Scientist: How does a binder grip a site where acidic side chains lie among hydrophobic ones, spread over a helix, strands and loops? The target is a DUF503 domain-containing protein from Proteinivoraceae, and the binder is a nanobody, numbered sequentially along its chain.

Target: MKILYIELTIHIFECDNLKRKRNIANSMAAKLKNKFNVSVAQKHDKLLNSFILGLAMVSTEYKLLIKHKEIILNFLEQLEYPIEIVEIHSEII

Starting nanobody: QVQLVETGGGLVQAGGSLRLSCAASGNSISNYSMGWYRQAPGKQRELVAAIYRKGYIKYADSVQGRFTISRDNAKNAVYLQMNSLTPEDTAVYFCNAAPPYSRLGDDSESYWGQGTQVTVSS

Modelled complex:
């Protein structure tokens, strides 16, 4: 068994309140869980326009996990949130 | 494959300005995240400025308000305008290019130029 872990630092353009930030983060997490067989967590700080999104996927197929990093990131981009992915950490454990 | 060449470094007096250029070849950088890093002798390489794929810009605290990163996708180039220079800005400056979904500044997932020396005298 192998696990793909992806951690994203996300900046939201023109976001000046915590409720909007959390609504976007919750919406992203829900769409990821709906589209992919993933566990999703979010980490928030005091910043009004930034949060961290973590996700994990398990598979017996290492090659499937390698492909899913790009598939997931492309999916997020196609959702057209007003975001920039500022930091990407990923590994297969 | 992307090759990066930095130009525009040199010697300048404190309070002066320099403009660094990073020319990319081998592939278009229009969808890349781009950054300027610097390394002074005996210190670790540090991020100075980044311009991400969708236009988010980040600066190190020590250069905020003095330096400006910009990109020109038609020229396949990125720039760093450095104003109000101080001796603490003395370093080798490196251009970095990260393809989509790669981490900026990573030695295995990004491309580095060979660097240009900036020396600020008092």
């Amino acid at each position: 068994m192998k696990i793909l872990y992806i951690e994203l630092t996300i900046h939201i353009f023109e976001c000046d309140n915590l409720k909007r930030k959390r609504n976007i983060a919750n919406s992203m997490a829900a769409k990821l869980k709906n589209k992919f067989n993933v566990s999703v967590a979010q980490k928030h700080d005091k910043l009004l326009n930034s949060f961290i999104l973590g996700l994990a996927m398990v598979s017996t197929e290492y090659k499937l996990l390698i492909k899913h990093k790009e598939i997931i990131l492309n999916f997020l981009e196609q959702l057209e949130y007003p975001i920039e992915i500022v930091e990407i950490h990923s590994e297969i454990i | 494959q992307v090759q990066l060449v930095e130009t525009g470094g040199g010697l300048v007096q404190a309070g002066g300005s320099l403009r660094l250029s990073c020319a990319a070849s081998g592939n278009s950088i229009s969808n890349y995240s781009m950054g300027w890093y610097r390394q002074a002798p005996g210190k670790q390489r540090e991020l100075v400025a980044a311009i991400y794929r969708k236009g988010y810009i980040k600066y190190a605290d020590s250069v905020q308000g003095r330096f400006t990163i910009s990109r020109d996708n038609a020229k396949n180039a990125v720039y760093l305008q450095m104003n109000s220079l101080t001796p603490e800005d003395t370093a080798v400056y490196f251009c970095n290019a990260a393809p989509p979904y790669s981490r900026l500044g990573d030695d295995s997932e990004s491309y580095w130029g060979q660097g240009t020396q900036v020396t600020v005298s008092s």

Colleague: It has to cover greasy surface while giving buried polar groups partners to replace water. Every structure and outcome here is predicted, not measured. Each nanobody mutant is compared with the parent, the best design so far.

Scientist: Might G55Y, in CDR2, be expected to bind more poorly?

Colleague: Yes, poorer binding is expected. The glycine's backbone hydrogen-bonds to target E84, whereas the tyrosine mutant has no reliable placement, so contacts cannot explain the loss.

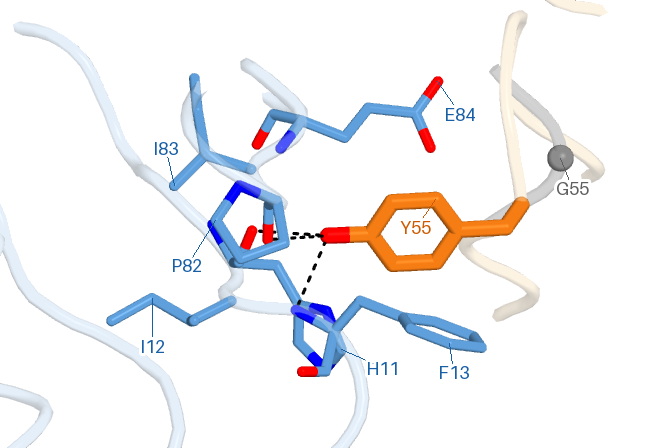
G55Y near target H11, F13 and E84, with the old residue gray, the new one orange and target residues blue. Dashes in these pictures mark polar contacts in a single prediction; the description keeps to bonds found in a majority of the models.

Scientist: Y56N, next door: good idea or bad idea for binding?

Colleague: Bad idea; predicted binding drops sharply. The tyrosine lies against target H11, F13, E84 and V86, and its backbone bonds to E84. The mutant finds no convincing fit, perhaps because a small amide cannot cover that patch.

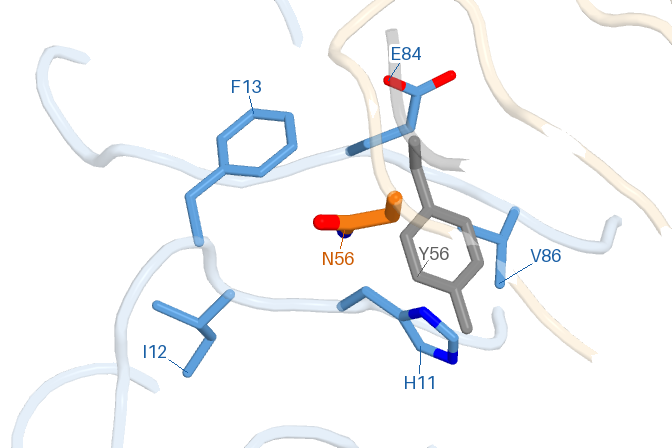
Y56N beside target H11, F13, E84 and V86.

Scientist: If I introduce Y101S in CDR3, does binding go down?

Colleague: Yes, it is predicted to drop. The tyrosine rests on L73 and N74 of the target helix and hydrogen-bonds to N74. Serine bonds to target E70 instead, which apparently does not repay the lost packing.

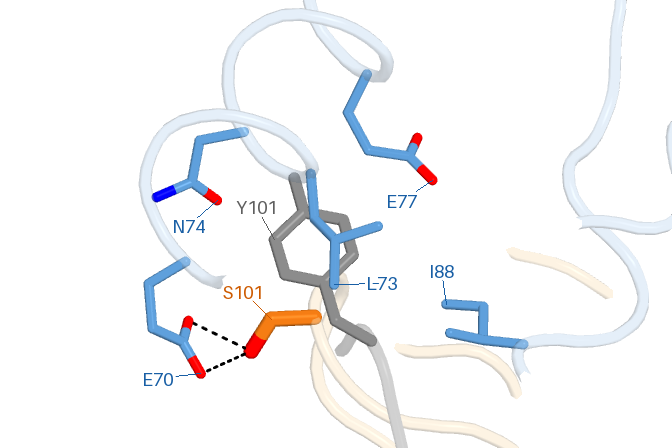
Y101S with target E70, L73 and N74.

Scientist: Tell me what Y56R does to affinity.

Colleague: It greatly lowers predicted affinity. The ring's contacts with target H11, F13, E84 and V86 give way to an uncertain pose. Arginine might seem suited to a nearby glutamate, but charge appears a poor substitute for this packing.

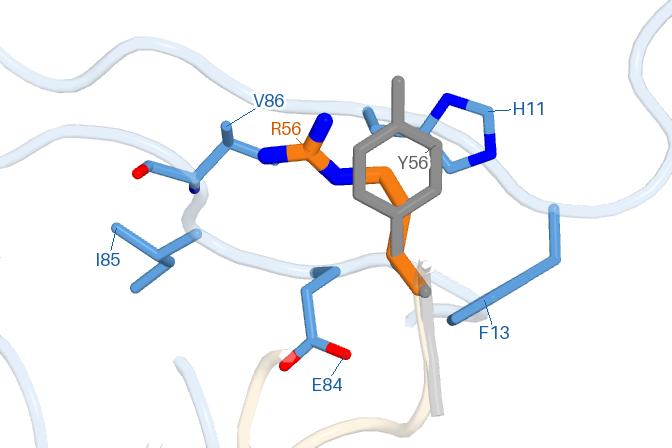
Y56R laid onto the parent's pose, near target H11, F13, E84 and V86.

Scientist: Would you expect R53H, in CDR2, to help engage the target?

Colleague: No, it is expected to hinder engagement. Arginine forms a salt bridge with target E77, while histidine only grazes E77 and E84. It is probably too short, and too seldom charged, to keep that pairing.

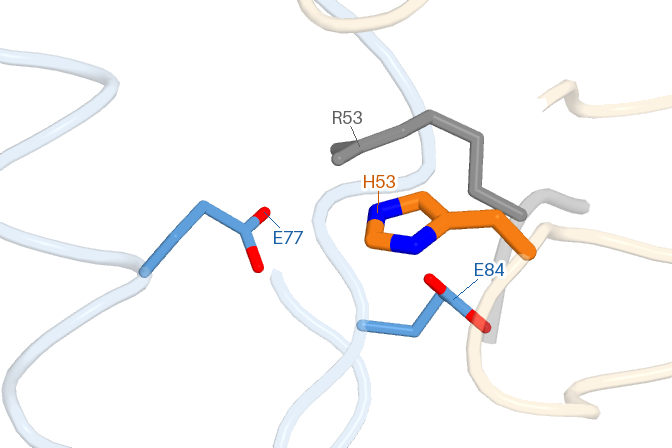
R53H with target E77 and E84.

Scientist: After G55Y+P100V+Y101W, still on the starting sequence, does binding go down?

Colleague: No, predicted binding goes up, and this becomes the parent. Binder Y55 keeps glycine's backbone bond to target E84 and nestles against H11, F13, I83 and E84. It also hydrogen-bonds to target H11 and the backbone of H11, I12 and F13. In CDR3, proline has no steady contact, but V100 meets target L73 and E77, while W101 covers target E70 and L73 in place of L73 and N74.

Elsewhere, binder R53 adds contacts with target E77 and E84, binder K58 pairs with target E87, and binder K54 and Y56 leave target F13. Since G55Y alone fares worse, its effect seems to depend on CDR3, and no single mutation can take the credit.

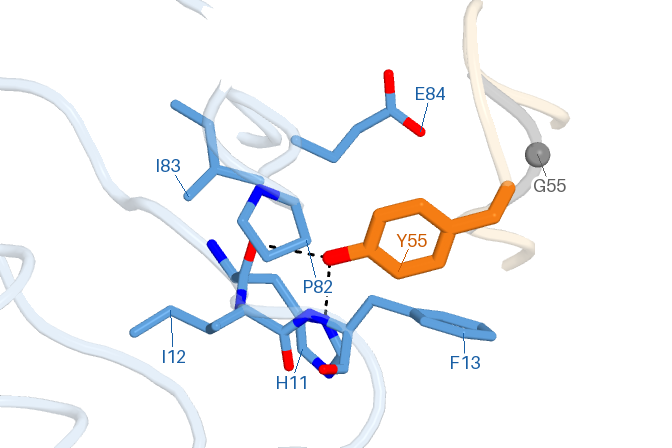
G55Y among target H11, I12, F13, I83 and E84.

Scientist: Might Y52N+Y55H+R103V bind more poorly than this new parent?

Colleague: Yes, far poorer binding is expected. In the parent, CDR2's Y52 leans on target E84 and V86 and bonds to the V86 backbone, Y55 holds its network around target H11, and R103 skims target I88. The mutant cannot be placed with confidence. Shrinking both tyrosines is a plausible cause, though the mutations are not separated.

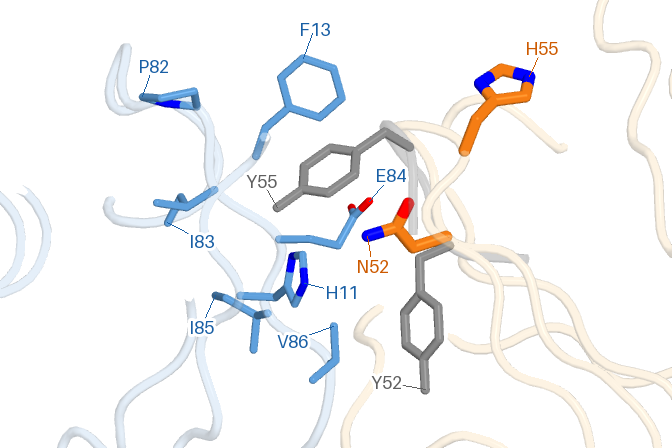
Y55H and Y52N laid onto the parent's pose, with target H11, F13, E84 and V86.

Scientist: Is Y55G+W101L a good or bad idea?

Colleague: A bad one; computed binding falls steeply. Glycine retains only the backbone bond to target E84, and leucine sits on target L73 and N74 rather than E70 and L73. Binder K54 and Y56 regain target F13, but R53 loses its backbone bond to target E84, V100 leaves target L73, and E109 loses its salt bridge to target K69. The large rings may help seat both loops.

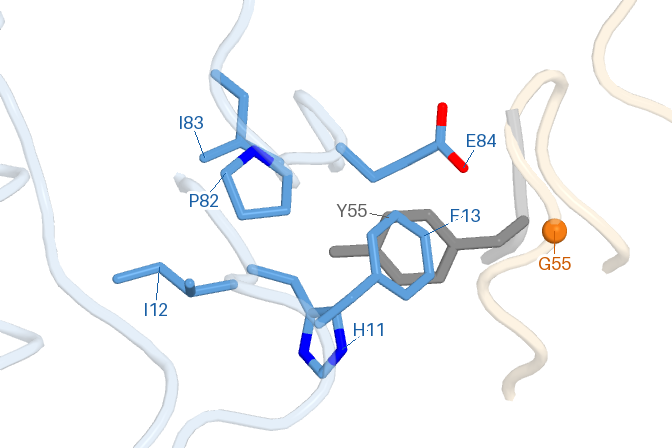
Y55G near target H11, F13, I83 and E84.

Scientist: If I introduce S102A+R103K in CDR3, does binding drop?

Colleague: No, it is predicted to rise, and both mutations carry forward. Alanine, like serine, just brushes target I88. Lysine lightly touches target E87, I88 and H89, where arginine reaches only I88. A positive charge suits that glutamate, but both residues have one, and such faint contacts do not explain the gain.

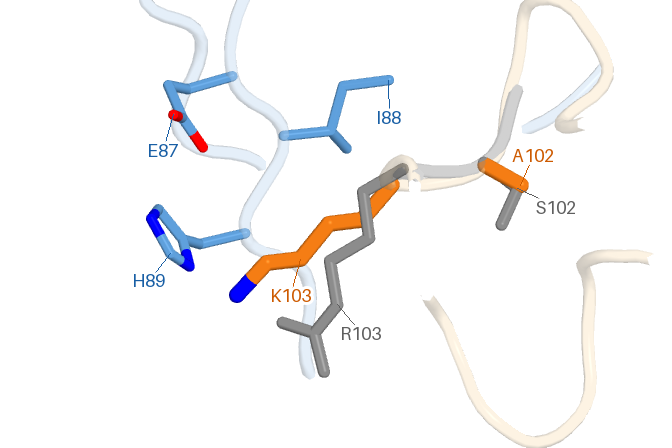
R103K and S102A beside target E87, I88 and H89.

Scientist: What does K54R, in CDR2, do to affinity?

Colleague: It lowers the computed affinity. Lysine bonds to the backbone of target I83, lies against E84 and bonds to it through its own backbone. Arginine keeps all this, adding a salt bridge to target E77 and bonds to the E77 and Y81 backbones. The contacts look richer, so they leave the loss unexplained.

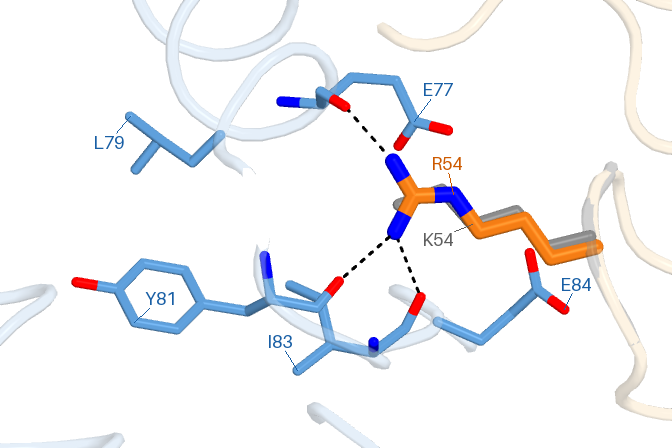
K54R with target E77, Y81, I83 and E84.

Scientist: Would you expect Y55F+Y56V to help?

Colleague: No, modelled binding weakens. Phenylalanine keeps the backbone bond to target E84 but loses tyrosine's other hydrogen bonds and its packing. Valine preserves position 56's contacts with target H11, E84 and V86, and adds F13. That suggests the hydroxyl of binder Y55 anchors its ring, although valine may share the blame.

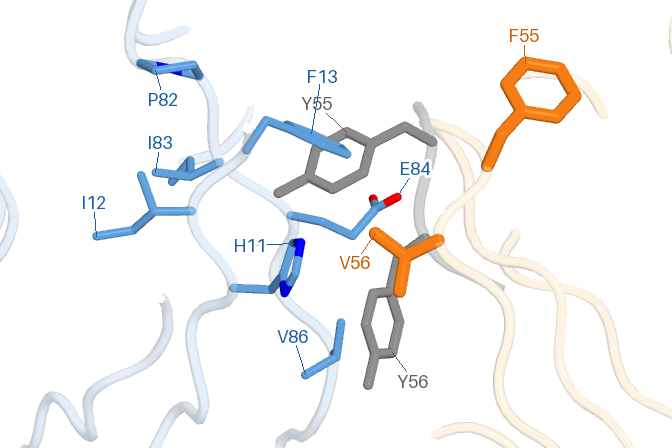
Y55F and Y56V near target H11, F13, E84 and V86.

Scientist: After K54E+Y55F, is binding going down?

Colleague: Yes, a long way in the predictions, with no dependable pose. The parent's K54 bonds to the backbone of target I83, and its Y55 to that of target H11, F13 and E84. The mutant removes the hydroxyl and brings a negative charge toward target E77 and E84, which probably repel it.

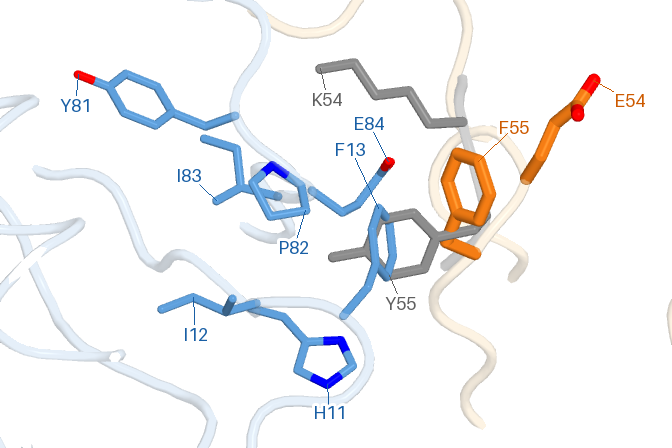
Y55F and K54E with target H11, F13, I83 and E84.

Scientist: Might Y52K+R53Q+K58D, all in CDR2, bind more poorly?

Colleague: Yes, much weaker binding is expected. The parent sets Y52 against target E84 and V86, and makes salt bridges from R53 to target E77 and from K58 to target E87. No trustworthy arrangement emerges for the mutant. Losing the ring, neutralizing one charge and reversing another could each contribute.

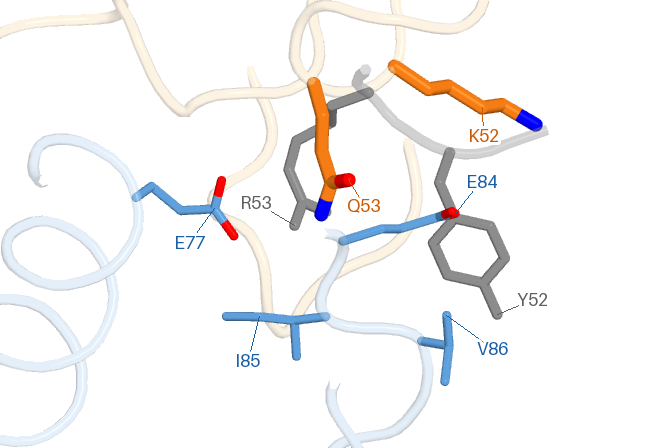
R53Q and Y52K beside target E77, E84 and V86.

Scientist: V100Q+W101M: good or bad for binding?

Colleague: Bad; predicted binding drops heavily. Valine and tryptophan together cover target E70, L73 and E77, while the mutant's position is unresolved. A polar glutamine and a flexible methionine may cover the helix around that leucine less well.

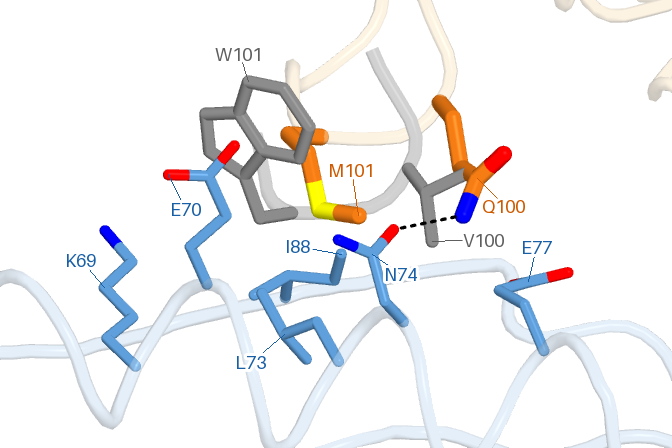
W101M and V100Q along target E70, L73, N74 and E77.

Scientist: If I introduce A102V, does binding go down?

Colleague: No, computed binding goes up, making this the parent. Valine, like alanine, hardly reaches target I88. The gains lie elsewhere: binder R53 adds a salt bridge to target E84 and a bond to the I85 backbone, and binder V100 meets target N74. The branched side chain may act indirectly, by adjusting how CDR3 sits.

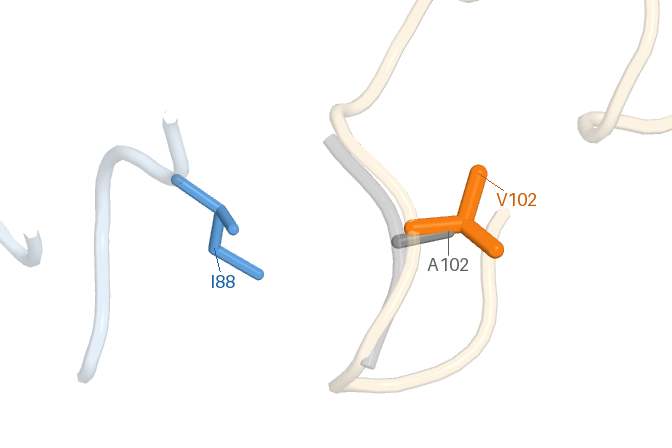
A102V next to target I88.

Scientist: Tell me what Y52L+K54S+Y55F does to affinity.

Colleague: It lowers predicted affinity severely, leaving no credible pose. Each original side chain bonds to the target's backbone: binder Y52 at V86, binder K54 at E77 and I83, and binder Y55 at H11, F13 and E84. Leucine and phenylalanine lack hydroxyls, and serine is probably too short to stand in for lysine.

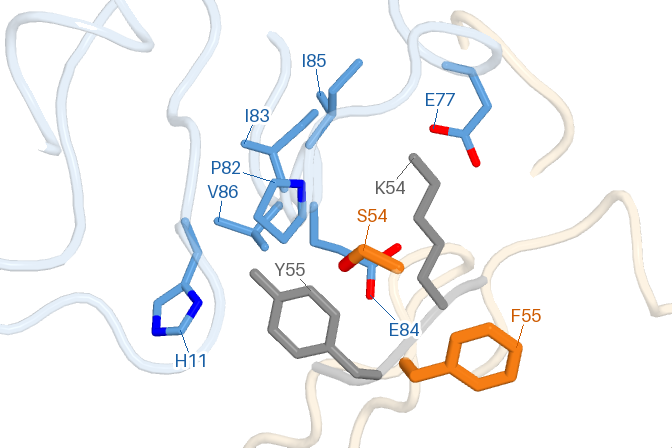
Y55F and K54S laid onto the parent's pose, near target H11, E77, I83 and E84.

Scientist: Which design comes out best overall?

Colleague: The one carrying G55Y+P100V+Y101W+S102V+R103K relative to the start. It is predicted to bind far better, with a confidently modelled interface.

Final nanobody: QVQLVETGGGLVQAGGSLRLSCAASGNSISNYSMGWYRQAPGKQRELVAAIYRKYYIKYADSVQGRFTISRDNAKNAVYLQMNSLTPEDTAVYFCNAAPVWVKLGDDSESYWGQGTQVTVSS

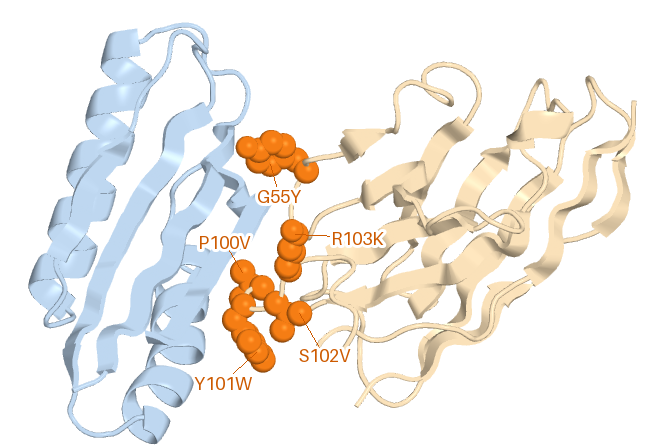
The final complex, with the target pale blue, the binder pale orange and side chains that differ from the start as orange spheres.

Scientist: So what does this target want from a binder?

Colleague: The predictions favor a CDR2 that gathers its backbone around target E84 and supplies tyrosines. Binder Y52 and Y55 combine packing with bonds to the target's backbone, while Y56 covers target H11, E84 and V86. They also favor positive side chains near the acids: R53 for target E77 and E84, lysine rather than arginine at 54, and K103, which ends up paired with target E87. In CDR3, hydrophobic V100 and W101 cover the helix around target L73, and valine at 102 seems to help indirectly.

They disfavor asparagine or arginine at binder position 56, histidine at 53 and serine at 101, along with combinations that strip the Y55 hydroxyl or put acids at 54 or 58. Y55 is favored in company with V100 and W101 but not alone, so the two loops are best judged together.